Mutating a minibinder against a DUF5085 family protein

The target was a DUF5085 family protein from Carnobacterium maltaromaticum, possibly a single domain of it. The binding site was a face of β-strands and the loops around it, and the binder was a helical miniprotein of 89 residues.

Target sequence: MKPIESAFVMNNLIKYEAEMLKKDWQKGFDRLNRITFDNGLYQNGPLFFSINDDESSDTANFVFYLPVCWKAELEENPTFSYQKKVAFEDTLSIRQAESLAGFPEAIQLLKETAEKEQVEISNDYYCVFTEVYGEMMIDVHVPILEESD

Starting binder: MKKKRKADFSKALKEIIKRYDKTGFTKESFEEYRKDIQKAFEASGLTVKEKFKVLKKLAFDFSGQNYHSFFYHIAQLLEAEKKKEEEKQ

Folding the sequences together gives this model.
Amino acid sequence: MKPIESAFVMNNLIKYEAEMLKKDWQKGFDRLNRITFDNGLYQNGPLFFSINDDESSDTANFVFYLPVCWKAELEENPTFSYQKKVAFEDTLSIRQAESLAGFPEAIQLLKETAEKEQVEISNDYYCVFTEVYGEMMIDVHVPILEESD
Amino acid sequence: MKKKRKADFSKALKEIIKRYDKTGFTKESFEEYRKDIQKAFEASGLTVKEKFKVLKKLAFDFSGQNYHSFFYHIAQLLEAEKKKEEEKQ
């Protein structure tokens, strides 16, 4: 699978930040799904997370995102917050990374591609999970960094 | 011919996505988008499973701003069609 360049834009996000074992990533989505049900939120896109990739640890810092159709009036809740937008004009991306044994292999391929093409990339990888007809489609994006001034 | 109908369906979906791509959804544009997708589904002459095969291929062929949000809603509408078919049996 060859990485491509694409934009990444998601609007009206409820987010949940947590440090957890990399293998436990689904727990973050489970929490967001629970608040969707409990608060009658109207989802406006696939669940996704960002992971700060530290290869030396079994844990990672995650930000889990739930796109909603409009800004939600959440009760005061120190666990969840609202973010208007996540937007990157340019990312390296791999679509349907599930064929690569999930997002860790996709992350590695993105790193290798960036090195080969001499492109500076972020340490934050955005993994998007969309269910279609009982199958999970996974897309992974990494923001391309502009040259420093 | 099924190949032509699949290609026409894929093109219709891409055109609808492009129409809404730059702004994301407001309350009003979301309902218009869903109606446009439903019209494309009805006009396709394809079974639910055939539409699914087109959607899998579409995920490789198209990118743009907000495409994840748009694709999500197409996938949700397909799932709703699948459930309606199962309930009629």
């Amino acid at each position: 699978m060859k990485p491509i360049e694409s934009a990444f834009v998601m609007n009206n996000l409820i987010k949940y930040e947590a440090e957890m074992l990399k293998k436990d990533w689904q727990k973050g989505f489970d929490r967001l799904n629970r608040i969707t049900f409990d608060n009658g939120l109207y989802q406006n896109g696939p669940l996704f997370f960002s992971i700060n990739d530290d290869e030396s640890s079994d844990t990672a810092n995650f930000v889990f995102y739930l796109p909603v159709c409009w800004k939600a009036e959440l009760e005061e809740n120190p666990t969840f917050s609202y973010q208007k937008k996540v937007a990157f004009e340019d990312t390296l991306s791999i679509r349907q990374a599930e064929s690569l044994a999930g997002f860790p292999e996709a992350i590695q391929l993105l790193k290798e591609t960036a090195e080969k093409e001499q492109v500076e990339i972020s340490n934050d990888y955005y993994c998007v999970f969309t269910e279609v007809y009982g199958e999970m489609m996974i897309d992974v994006h990494v923001p391309i960094l502009e040259e420093s001034d | 011919m099924k190949k032509k109908r699949k290609a026409d369906f894929s093109k219709a979906l891409k055109e609808i996505i492009k129409r809404y791509d730059k702004t994301g959804f407001t309350k009003e544009s979301f309902e218009e988008y869903r109606k446009d997708i439903q019209k494309a589904f009805e006009a396709s002459g394809l079974t639910v499973k055939e539409k699914f095969k087109v959607l899998k291929k579409l995920a490789f062929d198209f990118s743009g701003q907000n495409y994840h949000s748009f694709f999500y809603h197409i996938a949700q509408l397909l799932e709703a069609e699948k459930k309606k078919e199962e309930e009629k049996q």

The target's strands supplied a mixed floor, with hydrophobic F8, M10, V128 and M137 alongside polar R95, D139 and H141. Bordering this were the loop from Y42 to P46 and the stretch from V132 to E135. The binder met the site mainly through its third helix, carrying F52, A59 and F60, and its fourth, carrying H68, S69, F71 and Y72.

All structures and binding effects described here were computed, and none was measured in an experiment. Each design was made from the best one so far, the current lead, and compared with it.

1. On this prediction, R34->T + Y72->W made binding no different from that of the starting design. Binder position 34, in the second helix, had no steady contact with the target as either arginine or threonine. In the fourth helix, Y72 lay against target Q43, G45 and P46, and the larger tryptophan kept those partners while also reaching N44. The pair could not show whether both mutations were neutral or one offset the other, and the starting design remained the lead.

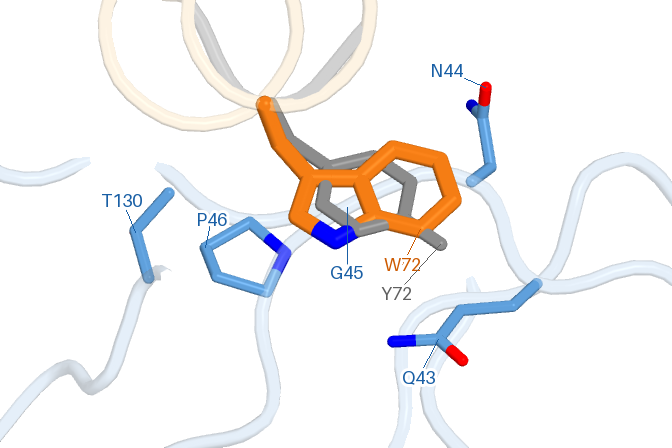
Y72->W, with the old side chain in gray, the new one in orange, and target Q43, N44, G45, P46 and T130 in blue. Throughout, dashed lines are the polar contacts of just the one model drawn; some don't hold up in repeat predictions, and the text doesn't count them.

2. Once F52->M + Y67->M was made, the binder was predicted to grip the target far more loosely than the current lead did. Binder F52 had nestled among target V132, Y133 and E135, while Y67 had rested against target R95. The variant could not be placed reliably on the target, so there were no new contacts to read. Trading flat, rigid rings for flexible chains plausibly cost shape complementarity, but the loss could not be assigned to either mutation. Both were dropped.

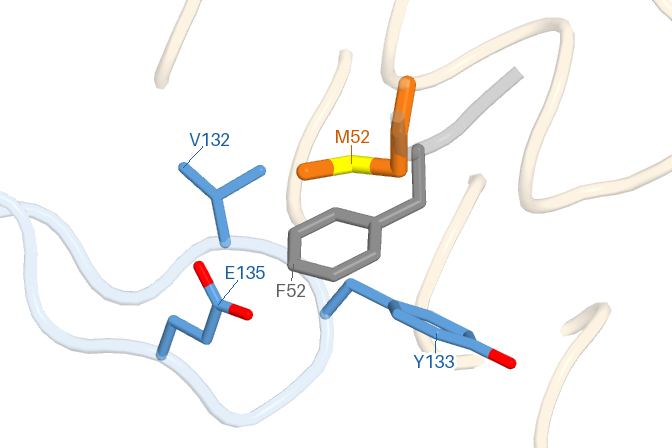
F52->M beside target V132, Y133 and E135.

3. For the F52->Q variant, the modelled interface bound worse. Where phenylalanine had spanned target V132, Y133 and E135, glutamine reached only Y133, and binder A75 also lost its contact with V132. I infer that this patch suits a broad hydrophobic ring, which can cover both a valine and a tyrosine in a way that a narrow polar side chain cannot. F52 stayed.

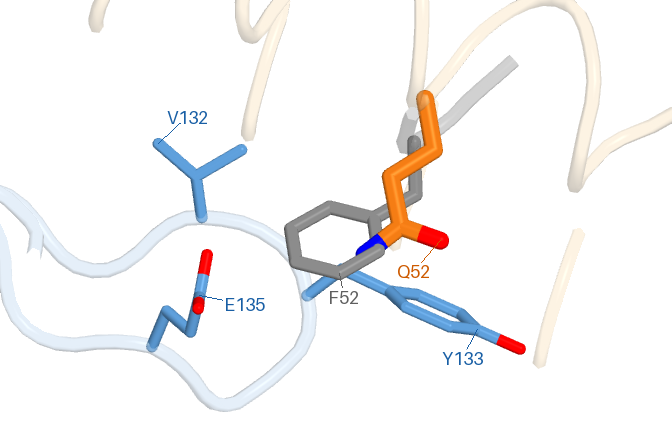
F52->Q with target V132, Y133 and E135.

4. The takeaway for Y72->Q was that predicted binding deteriorated sharply. The tyrosine had covered target Q43, G45 and P46, and with glutamine there was no trustworthy bound arrangement. Glycine leaves a loop's backbone exposed, and proline is a good partner for an aromatic face, so the likely cost was the loss of a flat surface to lay over them. The mutation was discarded.

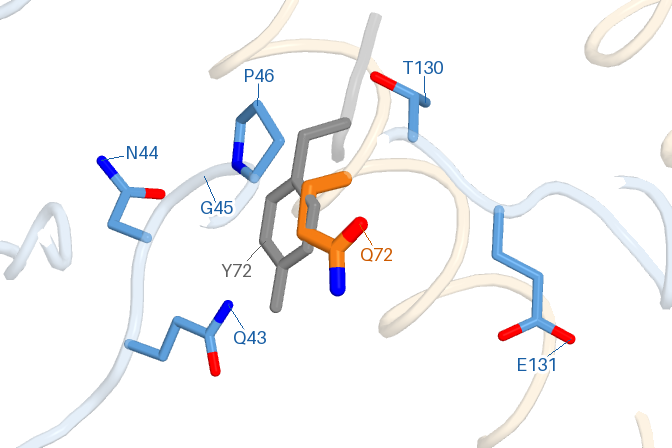
Y72->Q near target Q43 to P46, T130 and E131.

5. Predicted binding after Y72->W alone was better than that of the current lead. As in the first design, the indole kept the tyrosine's contacts with target Q43, G45 and P46 and extended to N44. Taken with the glutamine result, this suggested that the loop rewards aromatic area. It also implied that R34->T had masked the gain earlier, although the contacts did not show how. Y72->W was carried forward in the new lead.

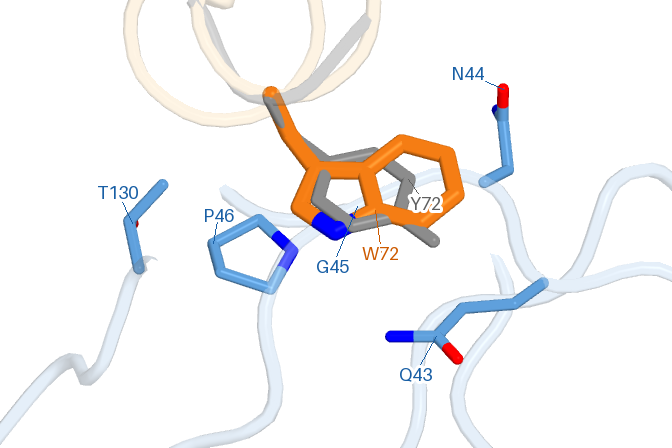
Y72->W alongside target Q43 to P46 and T130.

6. On this prediction, S69->H made binding stronger. The serine, in the binder's fourth helix, had offered just a hydrogen bond to the backbone of target N44. Histidine preserved it, added one to the backbone of N11, and set its ring against M10, N11 and P67. It seemed to fill space that serine left empty while still satisfying the polar backbone groups there. Elsewhere, binder Y67 regained its original contact with target R95, and a salt bridge that the lead made between binder K56 and target E135 disappeared. This design, with H69 and W72, became the lead.

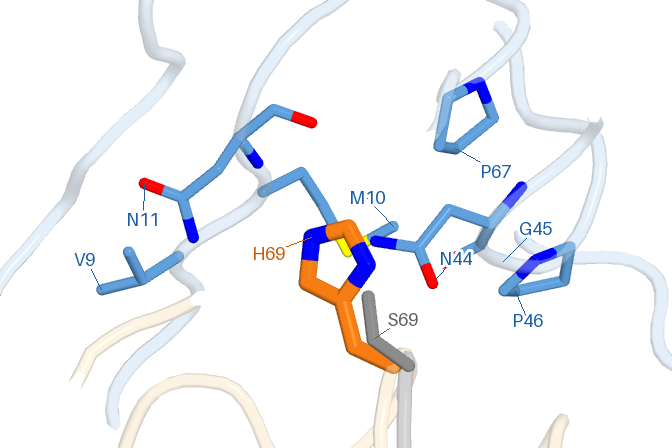
S69->H among target V9, M10, N11, N44, G45, P46 and P67.

7. Once H68->Y was made, the binder was expected to hold the target about as tightly as the current lead did. H68 sat on the floor of the site against target F8, M10, P46, V128 and D139, and hydrogen bonded to H141. Tyrosine reproduced all of this and added a hydrogen bond to D139. However, binder Q65 came away from target V9, and binder Y67 from target R95. Those losses may have cancelled the gain, or the new bond may only have repaid the cost of stripping water from the aspartate. H68 was kept.

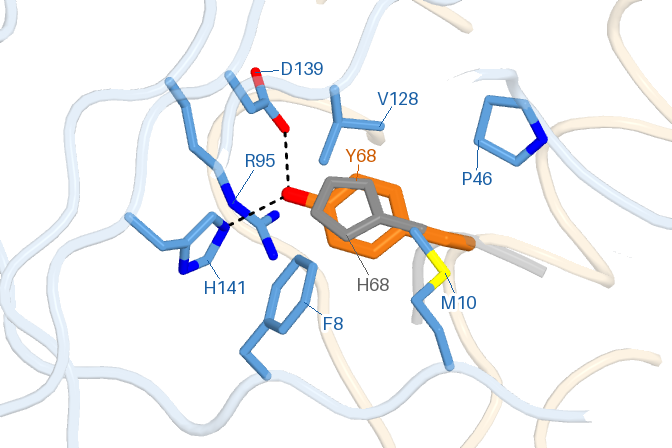
H68->Y with target F8, M10, P46, R95, V128, D139 and H141.

8. For the F60->G variant, the computed interface bound no differently. The ring, on the binder's third helix, had leaned on target M1 and Q96, whereas glycine only grazed R95 and Q96. The salt bridge from binder K56 to target E135 returned, and binder Y67 lost touch with target R95. That a whole ring could go suggested its contacts with the target's terminus and loop were worth little, though the salt bridge may have compensated. The lead was unchanged.

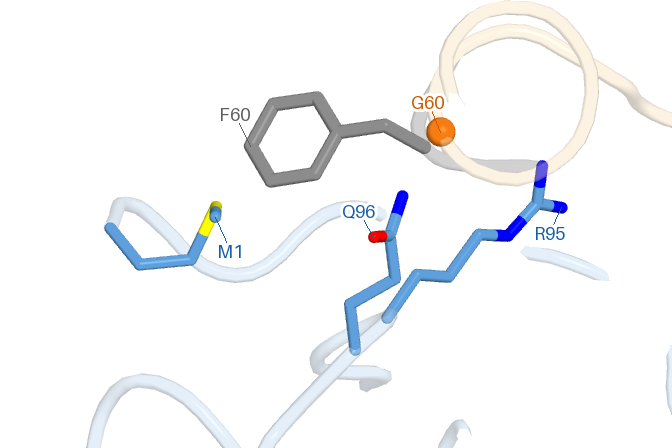
F60->G next to target M1, R95 and Q96.

9. The takeaway for F30->S was that predicted binding held steady. In the current lead, this residue of the second helix only brushed target N44, and serine did the same. The backbone of binder F25 picked up a hydrogen bond to N44. Position 30 appeared too peripheral for this change in size and polarity to matter at the interface, and the mutation was not adopted.

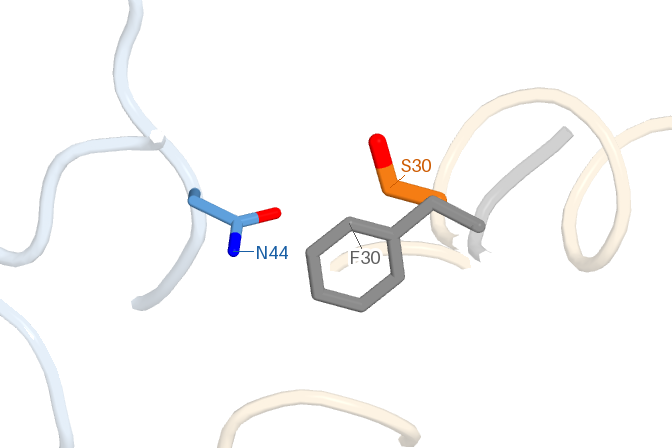
F30->S near target N44.

10. Modelled binding after M1->G + Q65->P was better than that of the current lead. The binder's first residue made no steady target contact before or after. Q65, in the loop leading into the fourth helix, had lain against target V9, and proline touched it more lightly, so the contacts did not explain the gain. Proline restricts the backbone and might have steadied that loop in its bound shape, but neither mutation was tried alone and neither could take the credit. Both went into the new lead.

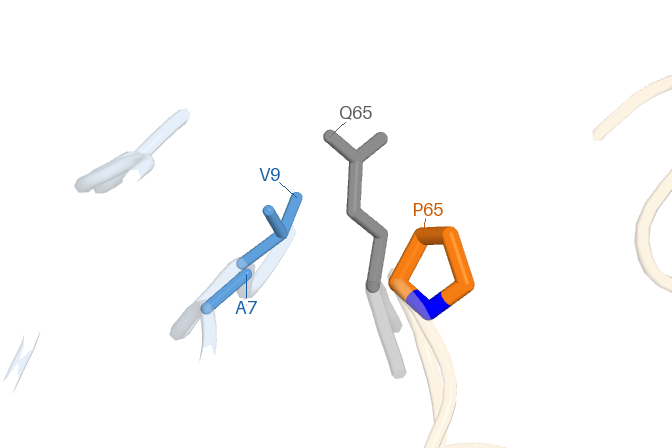
Q65->P beside target A7 and V9.

11. On this prediction, H68->Y in the new lead made binding no different. Tyrosine again matched the histidine's contacts with target F8, M10, P46, V128 and D139, and hydrogen bonded to D139 as well as H141. This time nothing was lost elsewhere, which weakened the idea that lost contacts had hidden a benefit in design 7. More probably, the two polar rings served this pocket about equally well. The lead retained H68.

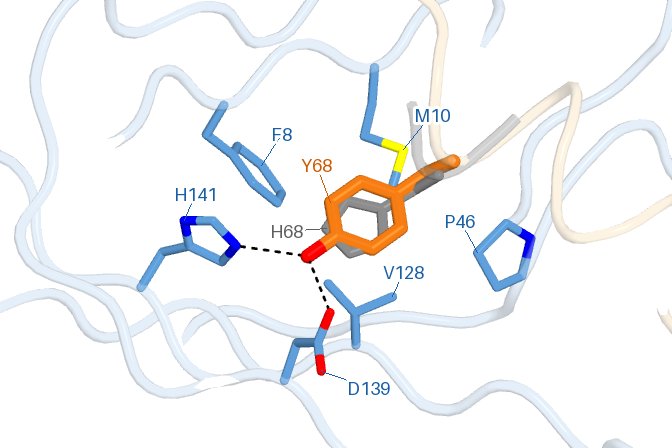
H68->Y among target F8, M10, P46, V128, D139 and H141.

12. Once A59->G was made, the binder was predicted to grip far more loosely than the current lead did. A59, in the third helix, had touched target M137 and hydrogen bonded through its own backbone to target R95. The glycine variant gave no dependable placement on the target. Glycine can in principle make the same backbone bond, so I suspect the loss of the methyl group against M137, a less stable helix, or both. The contrast with neighbouring position 60, which tolerated glycine, pointed to something specific to this spot. A59 stayed.

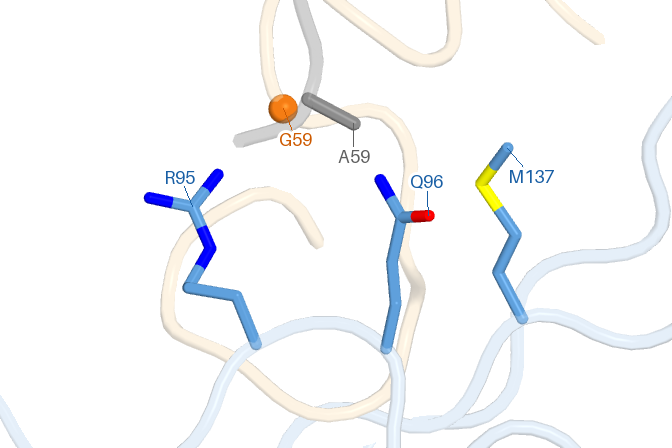
A59->G, laid onto the earlier design's pose, with target R95, Q96 and M137.

13. For the A59->L variant, the modelled interface bound worse. Leucine still met target M137, but the backbone hydrogen bond to R95 was gone. Its bulk probably held the helix too far from the target for that bond to form. Read with the more damaging glycine mutation, this suggested that alanine was large enough to reach the methionine yet small enough to let the backbone come close. Leucine was set aside.

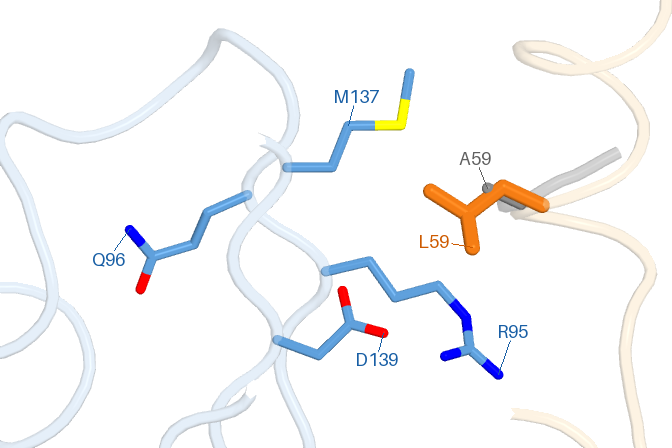
A59->L with target R95, Q96, M137 and D139.

14. The takeaway for H69->M was that predicted binding deteriorated. Methionine rested only on target N44, giving up the histidine's contacts with M10, N11 and P67 and its hydrogen bonds to the backbones of N11 and N44. Binder F30, which lay against N44 in this lead, lost that contact too. Serine had offered hydrogen bonding without bulk and methionine offered bulk without those bonds, so histidine's advantage probably came from providing both. H69 remained.

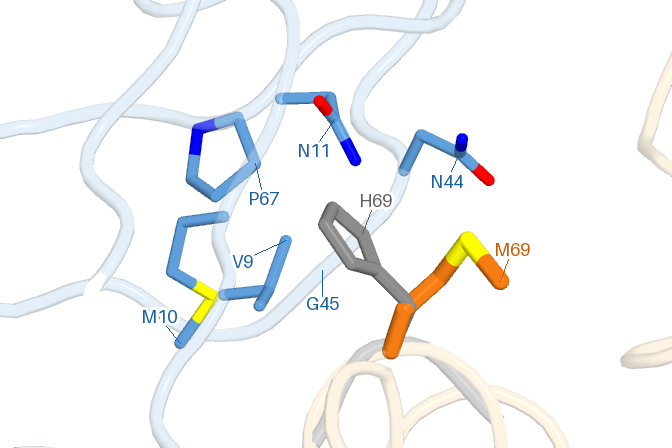
H69->M near target V9, M10, N11, N44, G45 and P67.

15. Computed binding after H68->I was far worse than that of the current lead. Isoleucine kept the hydrophobic partners, target F8, M10, P46 and V128, but lost the contact with D139 and the hydrogen bond to H141. The surroundings shifted as well: binder F25 moved from target N11 to N44, H69 no longer lay against N11, F30 left N44, and binder E79 came against target V132. Since histidine and tyrosine both served here, the pocket seemed to need a flat ring with a polar edge, which a branched aliphatic side chain lacks. The mutation was dropped.

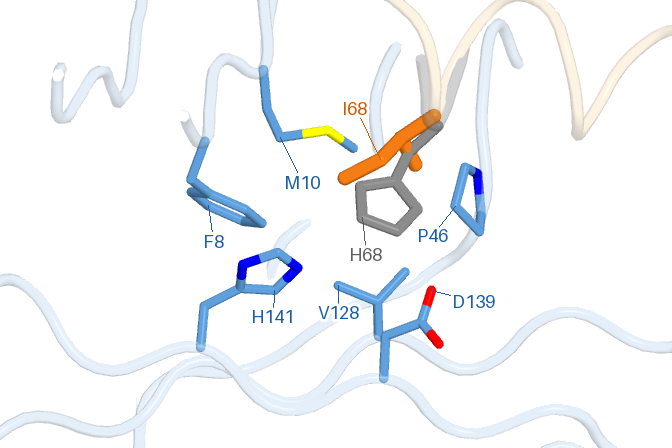
H68->I with target F8, M10, P46, V128, D139 and H141.

16. On this prediction, F52->I + F60->Y made binding much weaker. Isoleucine at binder position 52 kept target Y133 but lost V132 and E135, while tyrosine at position 60 kept target Q96 and exchanged M1 for R95. Binder K49 and L78 both came off target Y133 and F30 came off N44, although binder K56 regained its salt bridge to E135. The resemblance to F52->Q made position 52 the likelier cause, but neither of these mutations was isolated. Neither was kept.

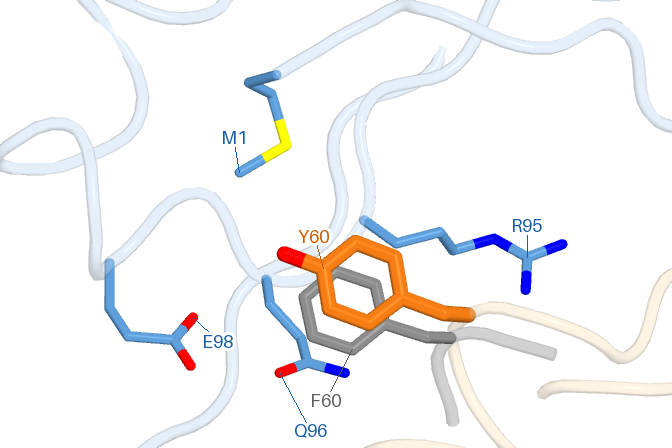
F60->Y beside target M1, R95, Q96 and E98.

The best design overall was design 10, carrying M1->G + Q65->P + S69->H + Y72->W. It was predicted to bind far better than the starting design, and its interface was modelled with confidence.

Final binder: GKKKRKADFSKALKEIIKRYDKTGFTKESFEEYRKDIQKAFEASGLTVKEKFKVLKKLAFDFSGPNYHHFFWHIAQLLEAEKKKEEEKQ

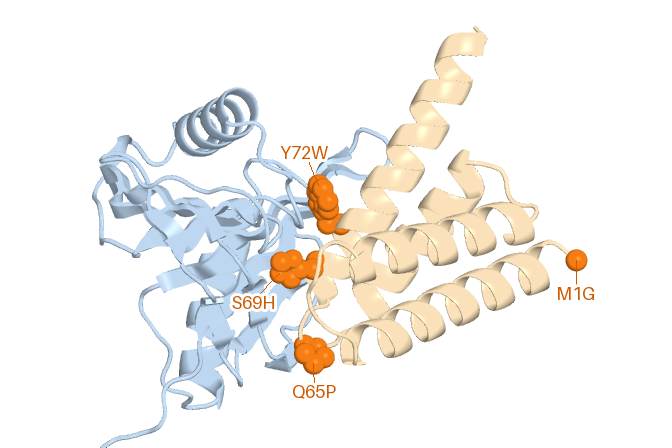
The whole final complex, with the target in pale blue, the binder in pale orange and the side chains that differ from the start as orange spheres.

Against this target, the predictions favored an interface carried by binder positions 68, 69 and 72 on the fourth helix and 52 and 59 on the third. Position 68 needed a polar ring, histidine or tyrosine, to sit on the hydrophobic floor and bond to target H141. Position 69 did best with histidine, bridging the backbones of target N11 and N44, and position 72 with a broad aromatic over target Q43 to P46, tryptophan ahead of tyrosine. Position 52 favored phenylalanine across target V132, Y133 and E135, and position 59 favored alanine against target M137, with its backbone bonded to R95.

Binder G1 and P65 helped as a pair, while positions 30 and 60 could each lose a ring at no evident cost. The predictions argued against glutamine at 52 or 72, against purely hydrophobic side chains such as isoleucine at 68 or methionine at 69, and against either shrinking A59 to glycine or enlarging it to leucine.